Scientist: How does an antibody grip a surface that mixes lysines, glutamates and exposed hydrophobic side chains? The target is CopZ, a Clostridium copper chaperone: MESIIKIYNLNTQKDVSKIQKVISQKEGILACEISLKKKEVQVIFNESCTDLDSIQESIENEGYMTF

The starting Fv is: VH: EVQLVESGGGVVQPGGSLRLSCVASGFTFSKSEMNWVRQAPGKGLEWVAFVRYLTNRAYYAESVRGRFTISRDDSKNTVFLQMDSLRPEDTAIYYCAKLEVFLSDYSISAVFDHWGQGTLVTVSS VL: QSALTQPASVSGSPGQSITISCTGTTSDIGGNNDVSWYQQHPGKAPKAIIFDTSELPSGISNRFSGSKFGNTASLTISGLQAEDEADYYCAAITDDLVTLFGGGTKVTVL

Backbone model:
């Protein structure tokens, strides 16, 4: 499954690195691309392992507001 | 039609507690950012708290941290503000406010697009 | 946490233009953070008049306009009318997801 997550306070390369780390630790993630310019994360994931809400919750637990 | 109705205000002595409620209708509450904003008599607006729908993570103004607790019950379309250890400077009208978010390719913006009429809290000895 | 800085009052005559400033820091206004503006008449709840720094909600007169340069946002009211006499507040959400309001500006129509 492919989804785009918008992040209100994605503003710096430090934010990119922190979000990359959170996603890389999550089970079921196949691919991840982060755009600082668009304030978004594009993820490809295995629906049998995880879901979009779980991915968003992991990012929000690090202090980000996702959509 | 969006409606926000606050309740639970009243008169309380310093050190007391009150619980405010805001009942919402006319939008998808379970995916909305709900806020409390207060206004002391003759003063400006002061943001108090908001709660995220996804994680129930709460954010607070420094002036109320440790004393106030925001929470939500999505089954009742209601946001709450538990106010403990109240002080005279907490005297204000408390507004419930809905944060609306607009997404575009290169920006994300937010605005308090709907406000209740407020509920008065008076903290006096 | 600091409030956003606004002038306490601004006045103008009917038909004139006035501008209200709102100044903060890079982390509250200067970066990627959008600014919103609110009008409040006495005894009423606030009403949004500008979002995303310069955009008008539906039903808001295009006599209102907004802009931002550096750490300062501006609200301009052109063609000033008696009903514009109110309190005006700017707001921004910081990178730490707390909301700051300005101290408010009382607009007087002479």
């Amino acid at each position: 499954m492919e989804s785009i997550i918008k992040i209100y306070n994605l503003n710096t390369q430090k934010d990119v690195s922190k979000i990359q780390k959170v996603i890389s630790q999550k089970e079921g993630i196949l691919a991840c691309e982060i755009s600082l310019k668009k304030k978004e994360v594009q993820v490809i994931f295995n629906e049998s392992c995880t879901d979009l809400d779980s991915i968003q919750e992991s990012i929000e637990n690090e202090g980000y507001m996702t959509f | 039609e969006v409606q926000l109705v606050e309740s639970g205000g009243g008169v309380v002595q310093p050190g007391g507690s009150l619980r405010l409620s805001c009942v919402a209708s006319g939008f998808t509450f379970s995916k909305s950012e709900m806020n409390w904003v207060r206004q002391a008599p003759g003063k400006g607006l002061e943001w108090v708290a908001f709660v995220r729908y996804l994680t129930n993570r709460a954010y607070y103004a420094e002036s109320v941290r440790g004393r106030f607790t925001i929470s939500r019950d999505d089954s009742k379309n209601t946001v709450f503000l538990q106010m403990d250890s109240l002080r005279p400077e907490d005297t204000a009208i408390y507004y419930c406010a809905k944060l609306e978010v607009f997404l575009s390719d290169y920006s994300i913006s937010a605005v308090f697009d709907h406000w209740g009429q407020g509920t008065l809290v008076t903290v006096s000895s | 946490q600091s409030a956003l800085t606004q002038p306490a009052s601004v006045s103008g005559s009917p038909g004139q233009s006035i501008t209200i400033s709102c100044t903060g820091t890079t982390s509250d206004i200067g970066g990627n953070n959008d600014v919103s503006w609110y009008q409040q008449h006495p005894g009423k709840a606030p009403k949004a008049i500008i979002f995303d720094t310069s955009e008008l909600p539906s039903g808001i007169s295009n006599r209102f306009s907004g802009s931002k340069f550096g750490n300062t946002a501006s609200l301009t009211i052109s063609g000033l009318q008696a009903e514009d006499e109110a309190d005006y507040y700017c707001a921004a959400i910081t990178d730490d997801l707390v909301t700051l309001f300005g101290g408010g500006t009382k607009v007087t129509v002479l």

Colleague: It has to accommodate the charges while covering the greasy patches. Every structure and binding outcome here is a computed prediction, with no assay behind it. Numbering runs sequentially along each chain; antibody residues carry VH or VL, and the rest are CopZ's.

Scientist: Is binding gained or reduced with VH L103E plus VL D95Y and L97I?

Colleague: Predicted binding is sharply reduced. In CDR-H3, VH Glu103 keeps Lys6 but loses leucine's hydrophobic contact with Phe67. In CDR-L3, VL Tyr95 replaces a hydrogen bond to Asn11 with packing, while VL Ile97 retains Asn9 and Met65. Either loss could matter.

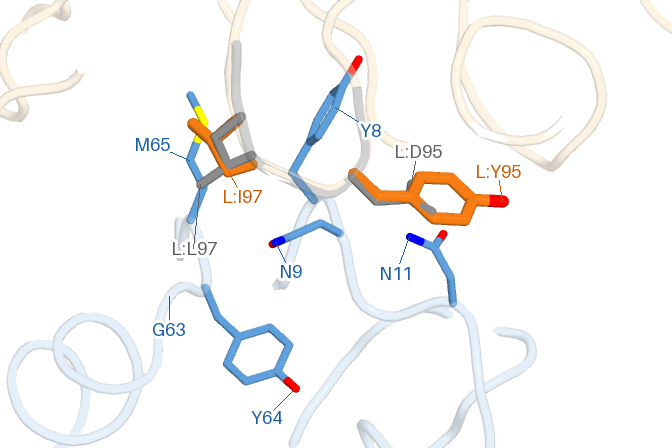
VL L97I and D95Y near Asn9, Asn11 and Met65, with old side chains gray, new ones orange and target residues blue. Only one of the repeated predictions is pictured each time, with dashes for its possible hydrogen bonds; the text goes by what most predictions agree on, which may be fewer bonds.

Scientist: Would VH Y106A and I108K with VL L97R mature affinity?

Colleague: No, predicted affinity erodes badly, and no reliable bound arrangement emerges. In the parent sequence, CDR-H3's VH Tyr106 lies against Lys37 and Lys38, and VH Ile108 against Lys6, Ile7, Tyr8 and Lys39. Adding positive charge among those lysines is plausibly unfavorable.

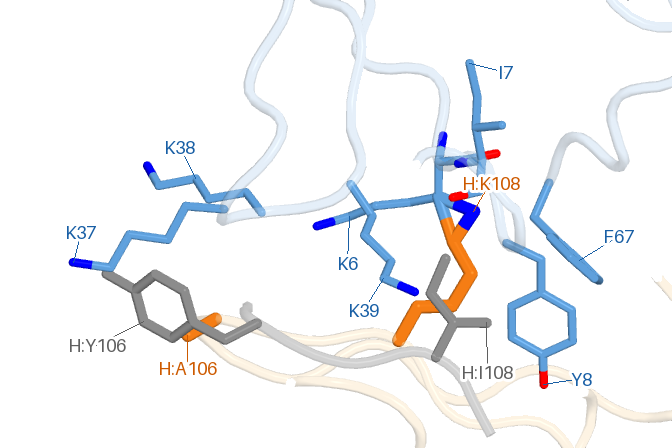
VH I108K and Y106A with Lys6, Tyr8 and Lys37 to Lys39.

Scientist: Do VH S104D, VL D34P and VL I93L reduce binding?

Colleague: No, they increase predicted binding, and this becomes the parent sequence. VL Leu93 still packs against Tyr8 and adds a backbone hydrogen bond to it, although CDR-L1's VL Pro34 gives up aspartate's bond to that residue. VH Asp104 keeps its backbone bond to Lys6, whose charge may suit it. No substitution earns the credit alone.

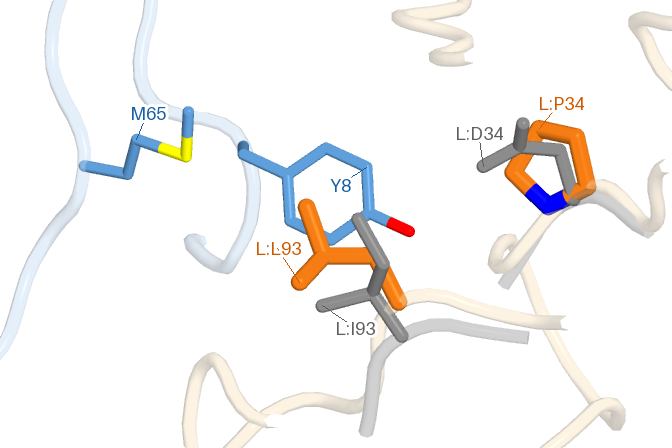
VL I93L and D34P beside Tyr8 and Met65.

Scientist: Are VH N56G, D105E and A110L an upgrade?

Colleague: No, a predicted sideways move, so the parent sequence stays. The longer VH Glu105 forms a salt bridge with Lys38, VH Leu110 reaches Tyr8, and VH 56 remains out of contact. Lost hydrogen bonds from CDR-H2's VH Thr55 to Glu60 and VH Arg57 to the Asn61 side chain may offset this.

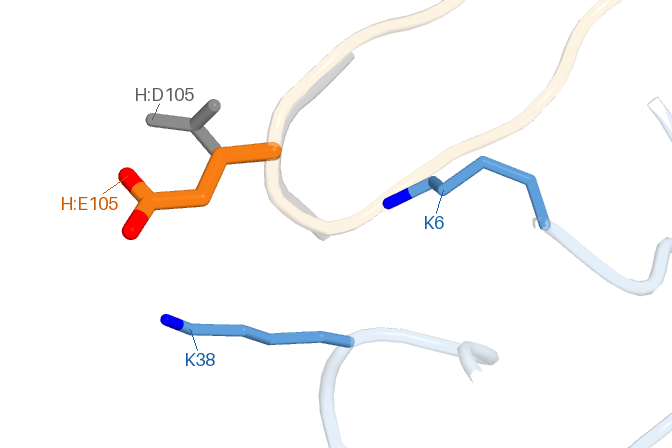
VH D105E with Lys6 and Lys38.

Scientist: Evaluate VH Y59F, VH Y106F and VL L97F: better, worse or equivalent?

Colleague: A much worse binder, as modelled. VH Phe106 and VL Phe97 keep their predecessors' partners, and VH Phe59 loses only a glancing touch on Glu60. VH Arg57 releases Asn61, but the contacts hardly explain so large a drop.

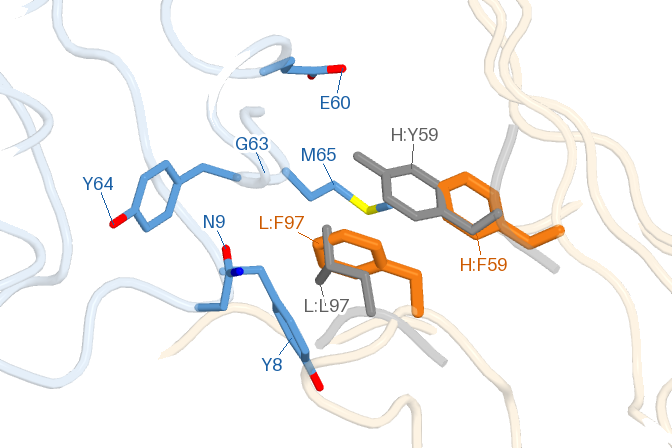
VL L97F and VH Y59F with Asn9, Glu60, Tyr64 and Met65.

Scientist: Does the variant with VH E33D, D104S and Y106D bind less well?

Colleague: No, about as well in prediction, and it is not carried forward. CDR-H1's shortened VH Asp33 only grazes Met65, while VH Ser104 preserves the backbone bond to Lys6. VH Asp106 surrenders tyrosine's packing, but attraction to nearby lysines may compensate.

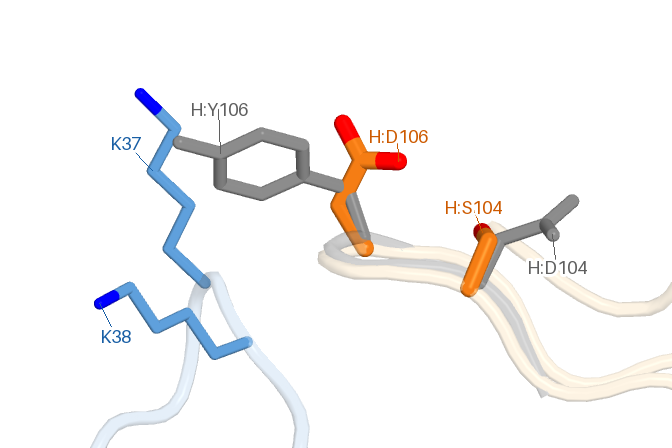
VH Y106D and D104S near Lys37 and Lys38.

Scientist: Is binding gained or reduced with VH E33D, VH Y106D and VL L93F?

Colleague: Reduced, by prediction. VL Phe93 keeps Tyr8 and reaches Met65, but VH Ile108 and VL Asn32 both lose Lys39. The two aspartates are tolerated in the previous step, so the bulky ring is a suspect, though VH 104 also differs.

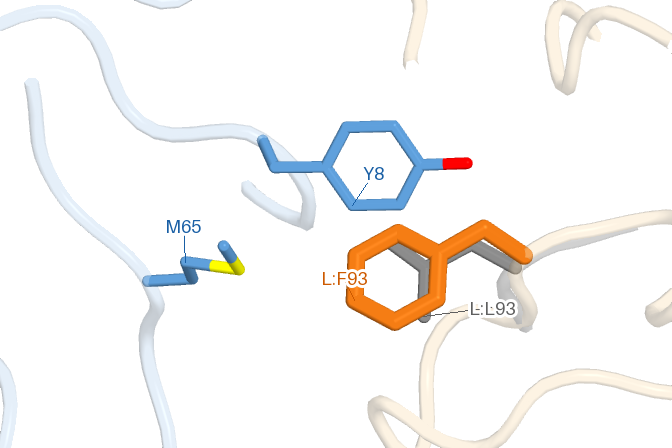
VL L93F beside Tyr8 and Met65.

Scientist: Would VH F50Y, L103I and Y106L mature affinity?

Colleague: No, computed affinity erodes. CDR-H2's VH Tyr50 still meets Met65, and VH Ile103 still meets Lys6 and Phe67, but VH Leu106 loses Lys38. Keeping the same partners may not preserve the fit.

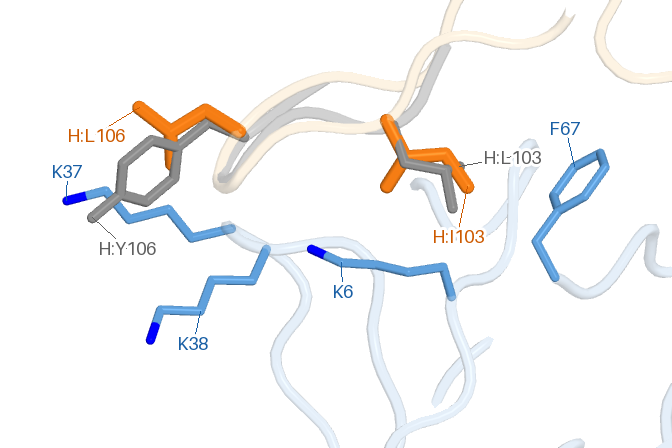
VH L103I and Y106L with Lys6, Lys37, Lys38 and Phe67.

Scientist: Do VH F50Y, VH T55Q and VL L97K reduce binding?

Colleague: Yes, predicted binding falls. VH Tyr50 keeps Met65, while VH Gln55 moves its hydrogen bond from Glu60 to Glu57. VL Lys97 bonds to the Gly63 backbone but abandons Asn9 and Tyr64, perhaps a poor exchange for leucine's packing.

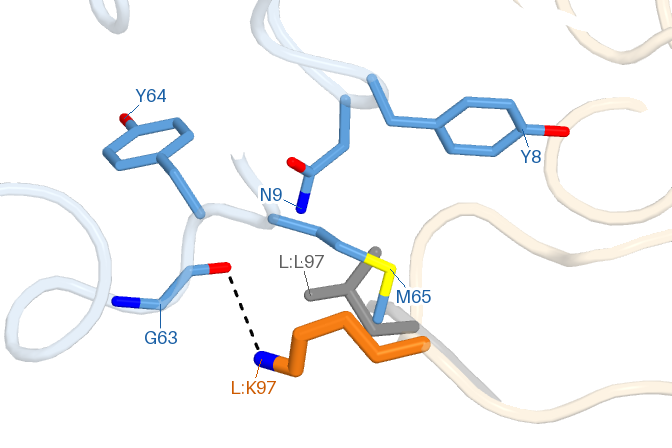
VL L97K with Asn9, Gly63, Tyr64 and Met65.

Scientist: Are VH Y106F, VH I108V and VL L93Q an upgrade?

Colleague: No, a large predicted downgrade. VH Phe106 leaves its lysines, the smaller VH Val108 retains only Tyr8, and polar VL Gln93 loses its backbone bond and most of its packing there. Thinner coverage around Tyr8 probably contributes.

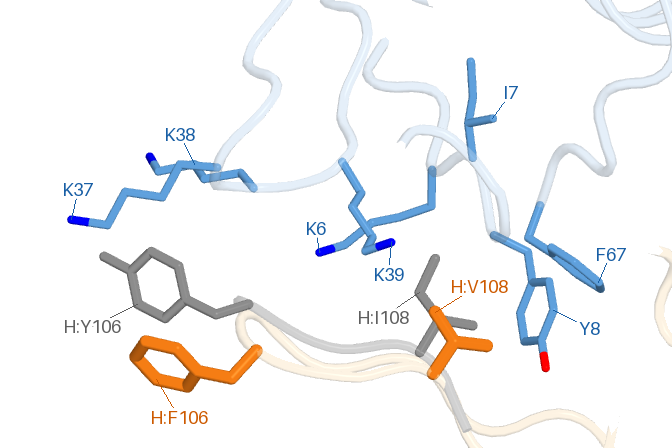
VH I108V and Y106F with Lys6, Ile7, Tyr8 and Lys37 to Lys39.

Scientist: How do VH R52Y, VH Y106A and VL P34A compare?

Colleague: They make a far worse predicted binder. Both alanines lack stable contact. In CDR-H2, VH Arg52 forms a salt bridge with Glu60 and bonds to the Thr66 backbone. Tyrosine finds other backbone partners but cannot pair that charge, a likely cost.

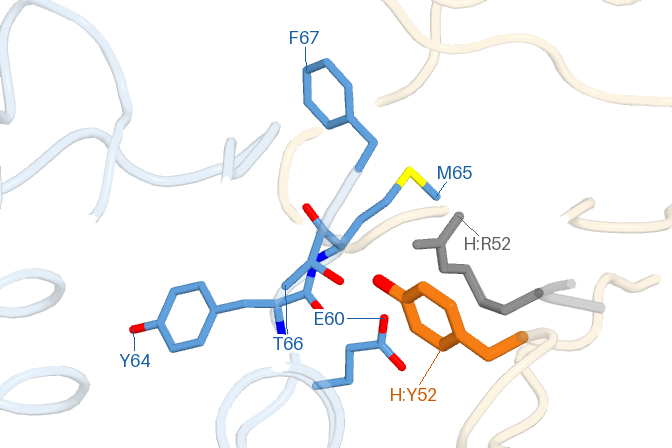
VH R52Y with Glu60, Tyr64, Met65 and Thr66.

Scientist: Does the variant with VH Y106L, VH I108V and VL P34L bind less well?

Colleague: Yes, less well in the model. Neither leucine holds the target, and VH Val108 loses Lys6 and Ile7. The backbone bonds from VH Asp104 and VH Asp105 to Lys6 also vanish, suggesting a loosened CDR-H3.

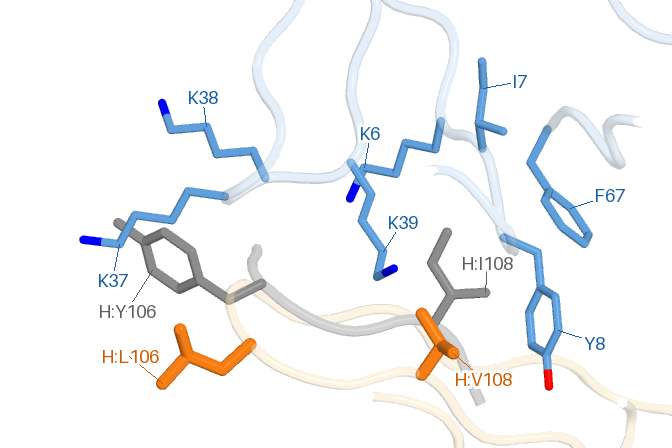
VH I108V and Y106L with Lys6, Ile7, Tyr8 and Lys37 to Lys39.

Scientist: Is binding gained or reduced with VH D105E, Y106D and A110L?

Colleague: Neither; predicted binding is about level, and the parent sequence stands. VH Leu110 adds Tyr8 packing, while VH Asp106 keeps Lys37 but drops Lys38. VH Glu105 holds Lys6 through its backbone, this time without the Lys38 salt bridge.

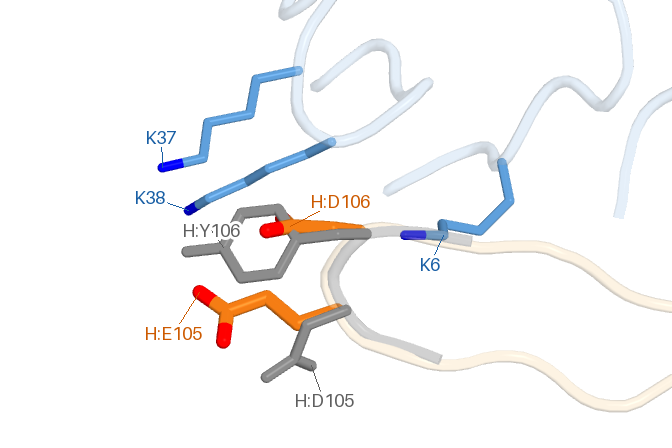
VH Y106D and D105E with Lys6, Lys37 and Lys38.

Scientist: Would VH F50A, VH Y106T and VL L97E mature affinity?

Colleague: No, expected affinity erodes steeply. VH Ala50 no longer reaches Met65, VH Thr106 just brushes Lys37, and VL Glu97 trades Asn9 and Tyr64 for Gly63. Removing a ring and adding charge beside Met65 probably spoils its hydrophobic surroundings.

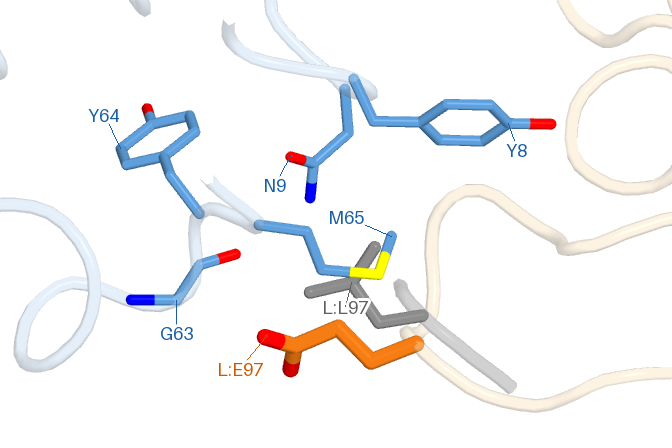
VL L97E with Asn9, Gly63, Tyr64 and Met65.

Scientist: Do VH E33D, VL T53D and VL E55K reduce binding?

Colleague: No, predicted binding increases, and they are kept. VH Asp33 only skims Met65 and Phe67, and the two CDR-L2 positions make no lasting contact before or after. Packing appears between VH Arg52 and Phe67, VL Pro34 and Tyr8, and VL Leu93 and Met65. The benefit may be indirect, and its source is unresolved.

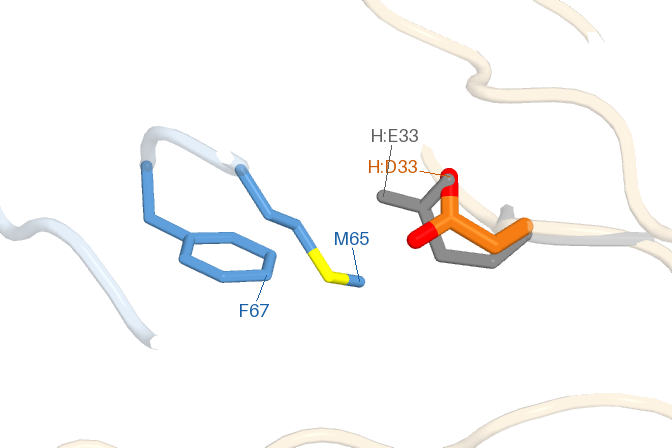
VH E33D near Met65 and Phe67.

Scientist: Which design comes out best?

Colleague: That one, combining VH E33D and S104D with VL D34P, T53D, E55K and I93L. It is predicted to bind better than the start, with a confidently modelled interface: VH: EVQLVESGGGVVQPGGSLRLSCVASGFTFSKSDMNWVRQAPGKGLEWVAFVRYLTNRAYYAESVRGRFTISRDDSKNTVFLQMDSLRPEDTAIYYCAKLEVFLDDYSISAVFDHWGQGTLVTVSS VL: QSALTQPASVSGSPGQSITISCTGTTSDIGGNNPVSWYQQHPGKAPKAIIFDDSKLPSGISNRFSGSKFGNTASLTISGLQAEDEADYYCAALTDDLVTLFGGGTKVTVL

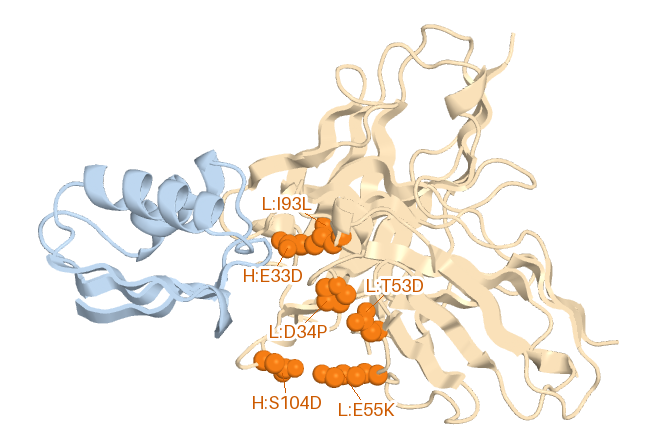
The whole final complex, target pale blue and binder pale orange, with side chains differing from the start as orange spheres.

Scientist: What does this target want from a binder?

Colleague: The predictions favor hydrophobic cover for Tyr8, Met65 and Phe67, supplied by VH Phe50, Leu103 and Ile108 and by VL Leu93 and Leu97. Around it, they favor VH Arg52 pairing with Glu60, and hydrogen bonds from VH Thr55 to Glu60, VH Arg57 to Asn61, VL Asp95 to Asn11 and the CDR-H3 backbone to Lys6. Near the lysines, VH 104 to 106 tolerate acids, and VH 106 fares best as tyrosine or aspartate.

Because substitutions come in groups, individual preferences remain inferences. Still, the predictions argue against charging or reshaping those hydrophobic side chains, shortening VH Ile108, or giving up the Glu60 salt bridge.